Comparing minibinder variants against IbaG

The target was the acid stress protein IbaG from Escherichia coli.

Target sequence: MENNEIQSVLMNALSLQEVHVSGDGSHFQVIAVGELFDGMSRVKKQQTVYGPLMEYIADNRIHAVSIKAYTPAEWARDRKLNGF

Starting binder sequence: SNFDLTGMSPSEMIHKAKTILMKAFGGDDEAEQSLVRLLKQLIDHPLLRGHKRALKQMLRILQKHIRGEMPANEAAERMWEKIEKIADAVQ

This is the structural model for those sequences.
Amino acid sequence: MENNEIQSVLMNALSLQEVHVSGDGSHFQVIAVGELFDGMSRVKKQQTVYGPLMEYIADNRIHAVSIKAYTPAEWARDRKLNGF
Amino acid sequence: SNFDLTGMSPSEMIHKAKTILMKAFGGDDEAEQSLVRLLKQLIDHPLLRGHKRALKQMLRILQKHIRGEMPANEAAERMWEKIEKIADAVQ
Repeated sequence: MENNEIQSVLMNALSLQEVHVSGDGSHFQVIAVGELFDGMSRVKKQQTVYGPLMEYIADNRIHAVSIKAYTPAEWARDRKLNGF
Repeated sequence: SNFDLTGMSPSEMIHKAKTILMKAFGGDDEAEQSLVRLLKQLIDHPLLRGHKRALKQMLRILQKHIRGEMPANEAAERMWEKIEKIADAVQ
């Protein structure tokens, strides 16, 4: 599965401001930025982003995914630490 | 029934566990039972010998939750903390 395909799936399924995907075609890192994360626990943010990806994980198009989820305010603070 | 872990790297095995953990704490009772089975297999897996104690702790937390001895939010947070640490180490 390509990085831009994962980005599109997440942007289409969730109300996100930004999505950044890196990976080698099977193991991916996702940065998701969205106001919807405001007030969510760490685990709830994970579940929210995992939801749209579950079908691709189930059929082995994604073998591993690591997720960082930020509100836009948190992202504005932390973007330099992620190389942005 | 047991999972087929043949040919999986430590990273792939741990990310499989992360996925099932997310489903189990999302209300999927079938995933909860699957996670018990997978953790038991991972505890004894030769490629994860350095993580045996953490994996056993995860299984104990999950079993306490299943018995009604630990709330779902607490169990999920504690298990997620441990599994992410293992995932970082095997990456």

All of the structures and binding outcomes described here were computed, and none was measured.

Trial 1 put glutamine in place of Phe25, in the binder's first helix. In summary, it was a predicted setback relative to the starting design, which remained the baseline. Neither version could be placed reliably on IbaG, so there were no contacts to explain the result. Exchanging an aromatic ring for a polar amide may have cost some hydrophobic packing, possibly within the binder itself.

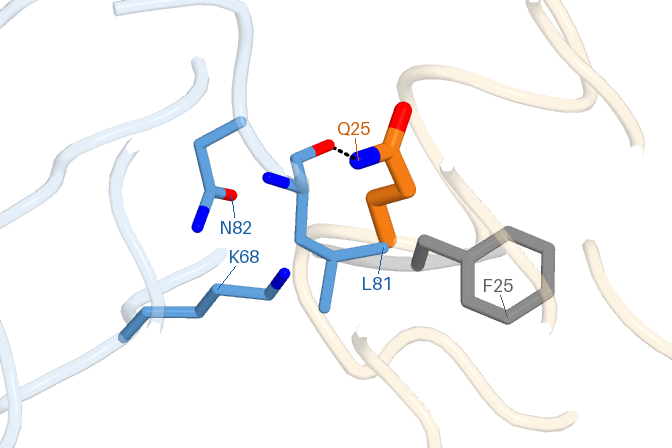
Glutamine in place of Phe25, with the old side chain in gray (overlaid on the new pose), the new one in orange, and target Lys68, Leu81 and Asn82 in blue. Dashes in these pictures mark polar contacts in a single prediction; some don't hold up in repeat predictions, and the text doesn't count them.

Trial 2 combined tyrosine in place of Glu12, in the binder's first helix, with aspartate in place of Glu77, in its fourth. Under this pair, predicted affinity stayed about level, and the baseline was kept. One mutation traded a negative charge for a ring, while the other kept the charge on a shorter side chain. With the binding mode uncertain both before and after, the tie said little about either position.

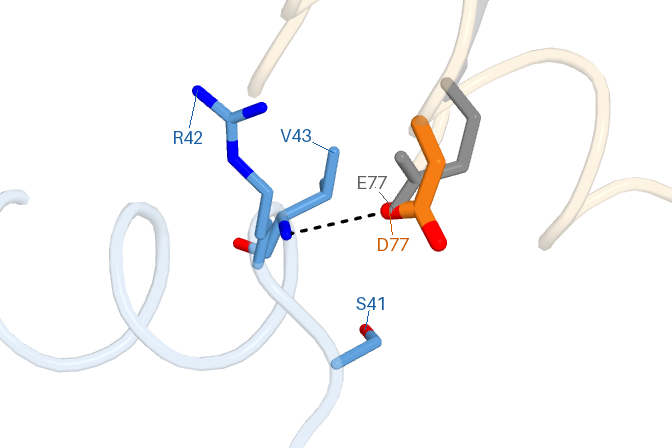
Aspartate in place of Glu77, with target Ser41, Arg42 and Val43.

Trial 3 placed phenylalanine in the binder's first helix, in place of Lys18. The way I read the prediction, this was a loss for binding, and it was dropped. A flexible, charged side chain became a rigid, hydrophobic one, but the complex still had no dependable geometry from which to work out a cause.

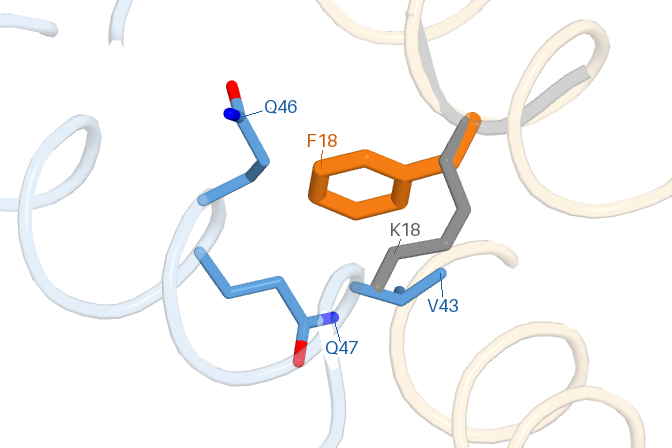
Phenylalanine in place of Lys18, with target Val43, Gln46 and Gln47.

Trial 4 introduced threonine in place of Ser9, in a binder loop, and valine in place of Ser11, near the start of the first helix. The predicted result was a large improvement, and the pair became the new baseline. The binder now had a well-defined position on IbaG, with its Val11 packed against target His27 and its Thr9 just grazing the same residue. Valine offers a histidine ring more nonpolar surface than serine does, which may have helped settle this end of the helix. The mutations arrived together, though, so I could not credit either alone.

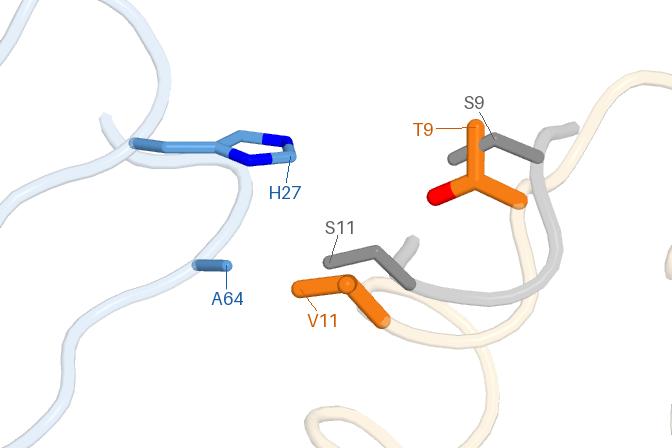
Valine in place of Ser11 and threonine in place of Ser9, with target His27 and Ala64.

Trial 5 tested tyrosine in place of Glu77 in the binder's fourth helix. Under this mutation, modelled affinity fell sharply. In the baseline, Glu77 formed a salt bridge with Arg42, on a target helix. Tyrosine can hydrogen bond but has no negative charge to pair with arginine, and the variant lost its defined placement on the target. I took that to suggest that the charge pair helped anchor the fourth helix. Glutamate stayed.

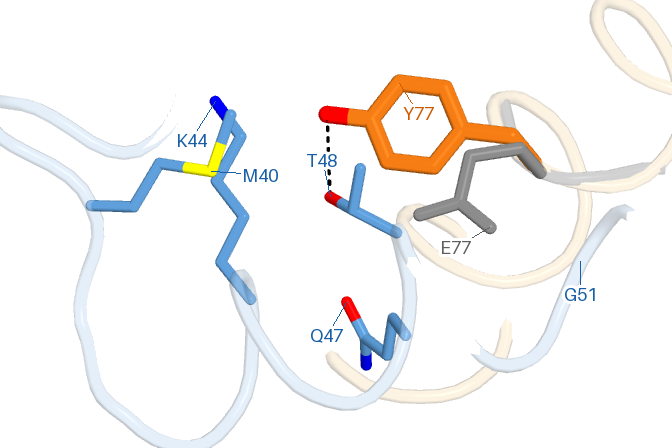
Tyrosine in place of Glu77, with target Met40, Lys44, Gln47, Thr48 and Gly51.

Trial 6 put tryptophan in place of the binder's Glu77. As I see it, the calculation showed a heavy loss for binding, so the baseline stood. Tryptophan could not reproduce the salt bridge to target Arg42 either, and no reliable complex emerged. Both aromatic replacements removed charge and added bulk, so either effect could have contributed. The aspartate in trial 2 had done neither, although it was tested alongside another mutation and before the binder had a settled position.

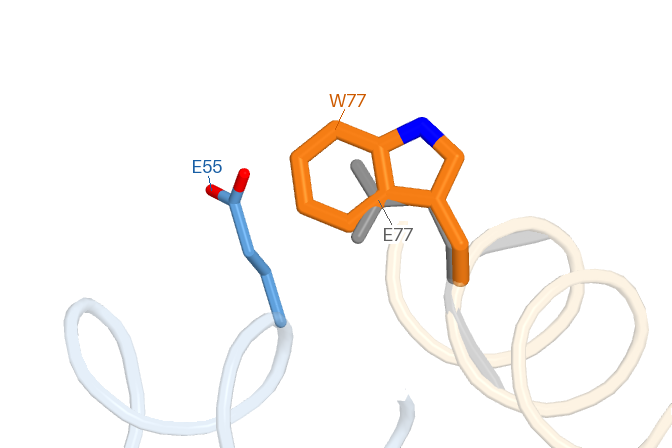
Tryptophan in place of Glu77, with target Glu55.

Trial 7 paired glutamine in place of Glu12, in the binder's first helix, with asparagine in place of Trp80, in its fourth. The computed verdict was a major setback, and neither was kept. Glu12 had both hydrogen bonded to and rested against target His27, while Trp80 had covered target Val43 and Gln46. Afterward, the docking was uncertain. Glutamine retains glutamate's length and can still hydrogen bond, whereas asparagine gives up most of tryptophan's surface. That made position 80 my stronger suspect, but this trial could not separate them.

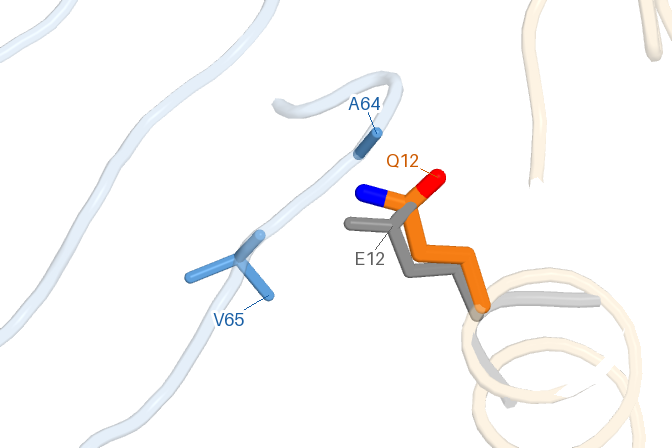
Glutamine in place of Glu12, with target Ala64 and Val65.

Trial 8 changed the far end of the binder's first helix, with methionine in place of Lys23 and asparagine in place of Gly26. With these mutations, expected affinity dropped steeply, and both were discarded. Lys23 had lain against target Met54, and Gly26 had only brushed target Gln47. The variant had no trustworthy interface to inspect. Lysine may have suited its spot by packing with its carbon chain while leaving its charge in water, or asparagine may have crowded a space that fitted glycine.

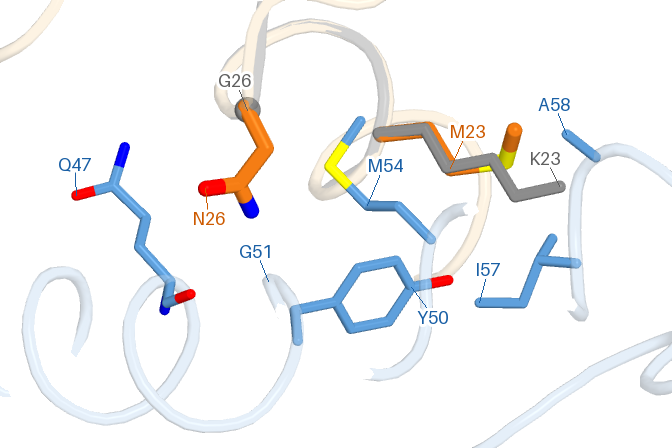
Methionine in place of Lys23 and asparagine in place of Gly26, with target residues including Gln47, Tyr50, Met54 and Ile57.

Trial 9 used tyrosine in place of His15, in the binder's first helix. To my eye, this was a severe loss for predicted binding, and histidine was retained. His15 had nestled against target Tyr50, Ile57, Ala64 and Val65, where a helix meets a strand. It also hydrogen bonded to Tyr50 and to the target backbone at His63 and Val65. With tyrosine, the binder no longer docked convincingly. A longer aromatic side chain without histidine's ring nitrogens probably could not satisfy those partners in the same space.

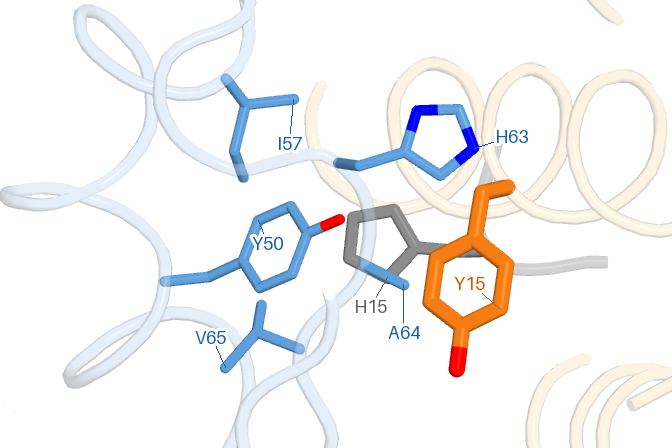
Tyrosine in place of His15, with target Tyr50, Ile57, His63, Ala64 and Val65.

Trial 10 brought asparagine in place of Val11 and valine in place of Ala76, in the binder's first and fourth helices respectively. In short, the prediction was a large setback, leaving the baseline unchanged. Val11 had sat against target His27 and Ala76 against target Val43, but the new contacts could not be assigned with confidence. Making the first contact polar may have weakened it, and enlarging the alanine may have pushed the fourth helix away. Either or both could have been responsible.

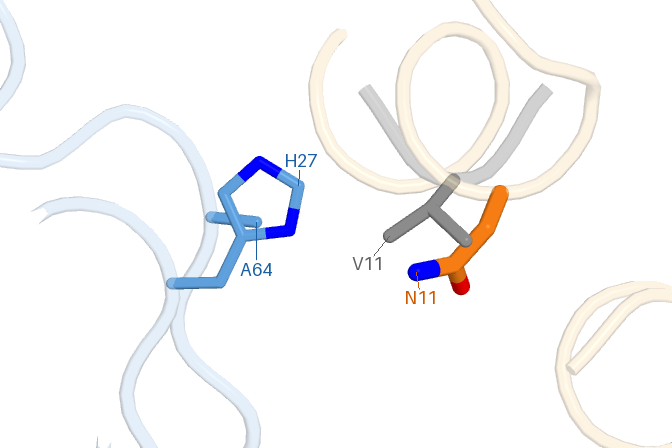
Asparagine in place of Val11, with target His27 and Ala64.

Trial 11 combined threonine in place of Met22, in the binder's first helix, with asparagine in place of Trp80. Under this combination, computed affinity moved far downward, and it was set aside. Met22 had packed against target Gln46, Gln47 and Tyr50, with a backbone hydrogen bond to Gln47. Trp80 had met the same target helix at Val43 and Gln46. Two smaller, more polar side chains probably left much of that helix uncovered, consistent with the variant's lack of a clear binding mode.

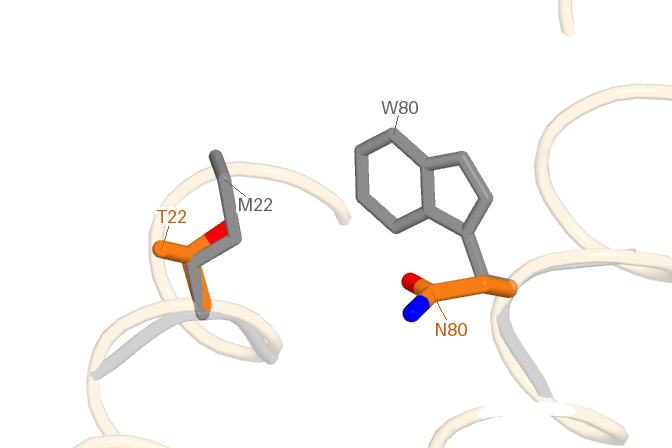
Threonine in place of Met22 and asparagine in place of Trp80, with no target residue near enough to draw.

Trial 12 put tryptophan in place of the binder's His15. I read the modelled outcome as a big loss for binding, and the baseline held. Histidine's fit against target Tyr50 and Ile57, and its bonds to the neighboring strand, gave way to an unresolved interface. Tryptophan does have a ring nitrogen that can donate a hydrogen bond, but it sits in a much larger frame. Together with the tyrosine result, this suggested that size and bonding geometry mattered more here than simply being aromatic.

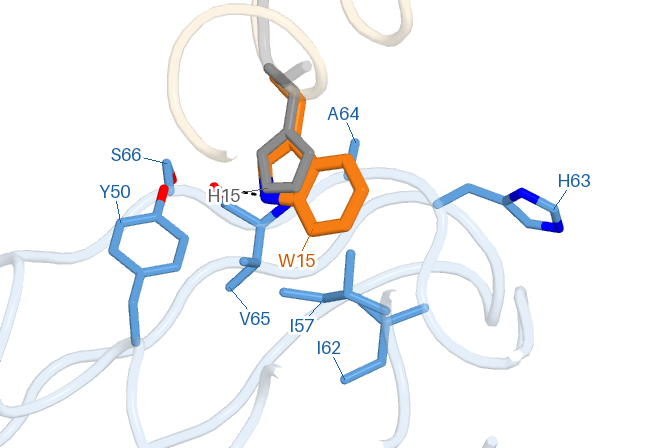
Tryptophan in place of His15, with target Tyr50, Ile57 and Ile62 through Ser66.

Trial 13 gave the binder glutamine in place of His15 and asparagine in place of Trp80. The summary for this pair was a substantial predicted setback, and neither went forward. The mutations altered both the residue bonded to the target backbone at His63 and Val65 and the one covering target Val43 and Gln46, and the binder's position became uncertain. Glutamine can sometimes mimic histidine's hydrogen bonds, though not its ring packing. Because Trp80 changed too, this was not a clean test of that idea.

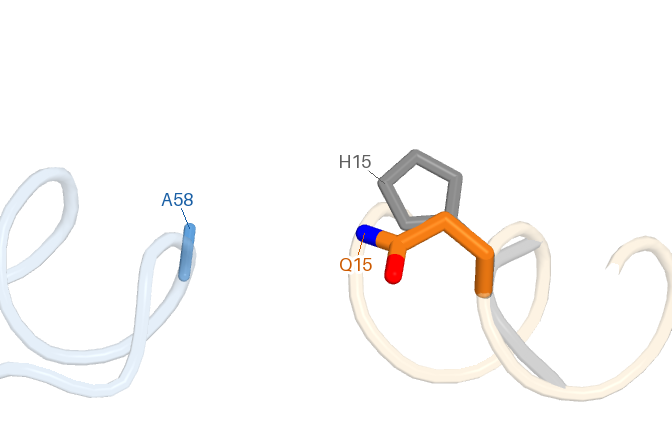
Glutamine in place of His15, with target Ala58.

Trial 14 tested valine in place of Thr19, midway along the binder's first helix. Under this mutation, predicted affinity rose sharply, and the variant became the baseline. Threonine had contacted target Tyr50 and Ile57, whereas valine settled against target Met54. The two side chains are nearly the same shape, with valine carrying a methyl where threonine has a hydroxyl. My inference was that this hydrophobic face of the target helix preferred a fully nonpolar partner, since burying a hydroxyl without a hydrogen bond is costly.

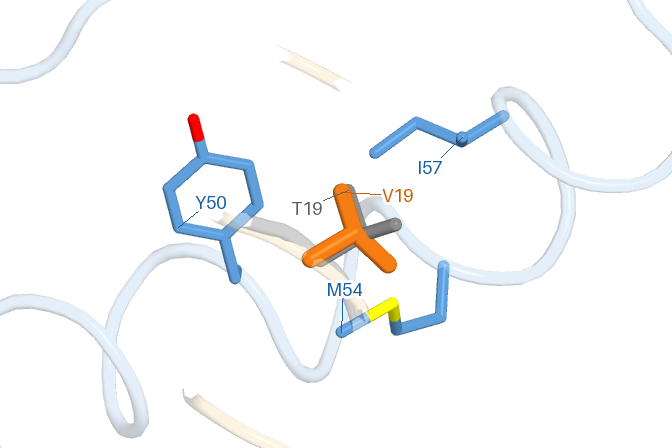
Valine in place of Thr19, with target Tyr50, Met54 and Ile57.

Trial 15 put serine in place of Trp80 in the binder's fourth helix. The way I see it, this was a large loss for computed binding, and tryptophan stayed. Where Trp80 had packed against target Val43 and Gln46, serine hardly reached Val43. Elsewhere, binder Glu77 lost its hydrogen bonds to target Ser41 and the Arg42 backbone, and binder His15 stopped packing against target Tyr50.

Some contacts were gained without making up the difference: binder Lys18 hydrogen bonded to target Gln46 and leaned on Tyr50, and binder Val19 reached target Ile57. This trial isolated position 80, and it suggested that the broad ring helped hold the rest of the interface in register. That also fitted all three pairs containing asparagine there.

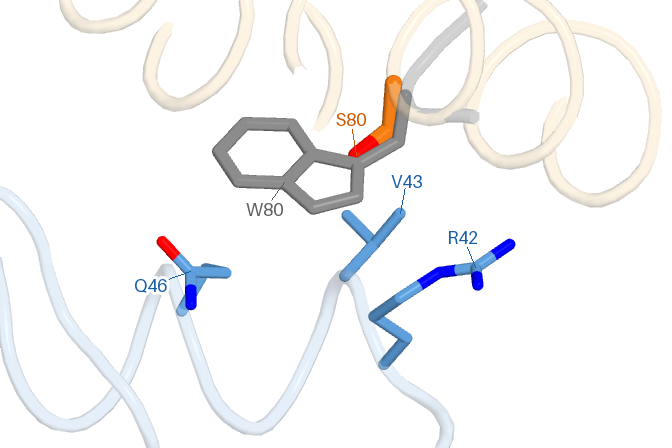
Serine in place of Trp80, with target Arg42, Val43 and Gln46.

Trial 16 introduced leucine in place of Met22, in the binder's first helix, and leucine in place of Ala54, in its third. In summary, this was a predicted improvement, and both were carried forward. Leu22 preserved methionine's packing against target Gln46, Gln47 and Tyr50, along with the backbone hydrogen bond to Gln47. Binder position 54 made no consistent target contact before or after. Meanwhile, binder Val19 added contacts with target Tyr50 and Ile57. The less flexible Leu22 may have seated the helix more snugly, or Leu54 may have acted through the binder's own fold, but their effects were not separated.

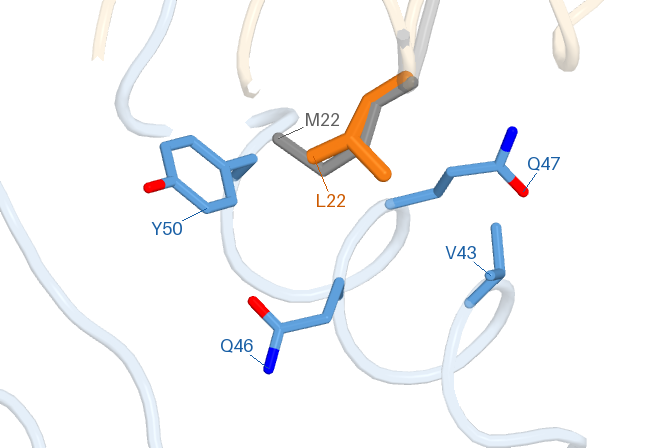
Leucine in place of Met22, with target Val43, Gln46, Gln47 and Tyr50.

That variant was the best overall, with predicted binding far better than the starting design's. It carried five mutations, giving Thr9, Val11, Val19, Leu22 and Leu54.

Final binder sequence: SNFDLTGMTPVEMIHKAKVILLKAFGGDDEAEQSLVRLLKQLIDHPLLRGHKRLLKQMLRILQKHIRGEMPANEAAERMWEKIEKIADAVQ

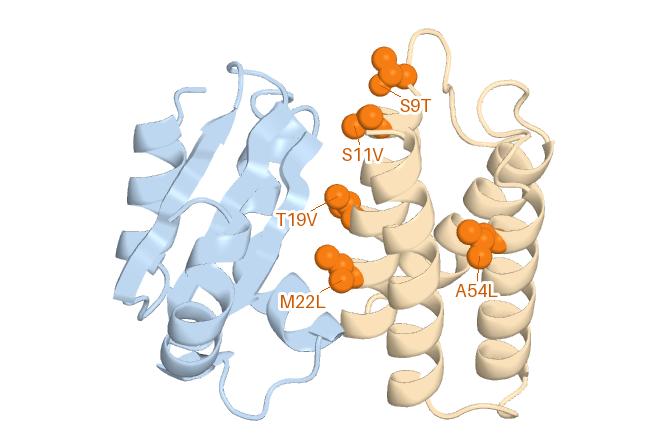
The whole final complex, with IbaG in pale blue, the binder in pale orange, and the side chains that differ from the start as orange spheres.

Taken together, the predictions favored a binder that met IbaG with its first and fourth helices. On the first, they favored histidine at position 15, compact enough to fit among target Tyr50, Ile57, Ala64 and Val65 while hydrogen bonding to the target backbone. Around it they favored aliphatic side chains: valine at 19 against target Tyr50, Met54 and Ile57 and, on the evidence of paired mutations, valine at 11 against target His27 and leucine at 22 against target Gln46, Gln47 and Tyr50. Binder Glu12 bonded to target His27, binder Lys23 rested on target Met54, and the backbone of binder Phe25 bonded to target Gln47.

On the fourth helix, the predictions favored glutamate at 77, which paired with target Arg42 and hydrogen bonded to Ser41 and the backbone of Arg42 and Val43. They also favored a broad tryptophan at 80 over target Val43 and Gln46, with the binder's small Ala76 alongside. The clearest things to avoid were larger rings at 15, aromatics in place of the acid at 77, a hydroxyl at 19, and small polar side chains at 80.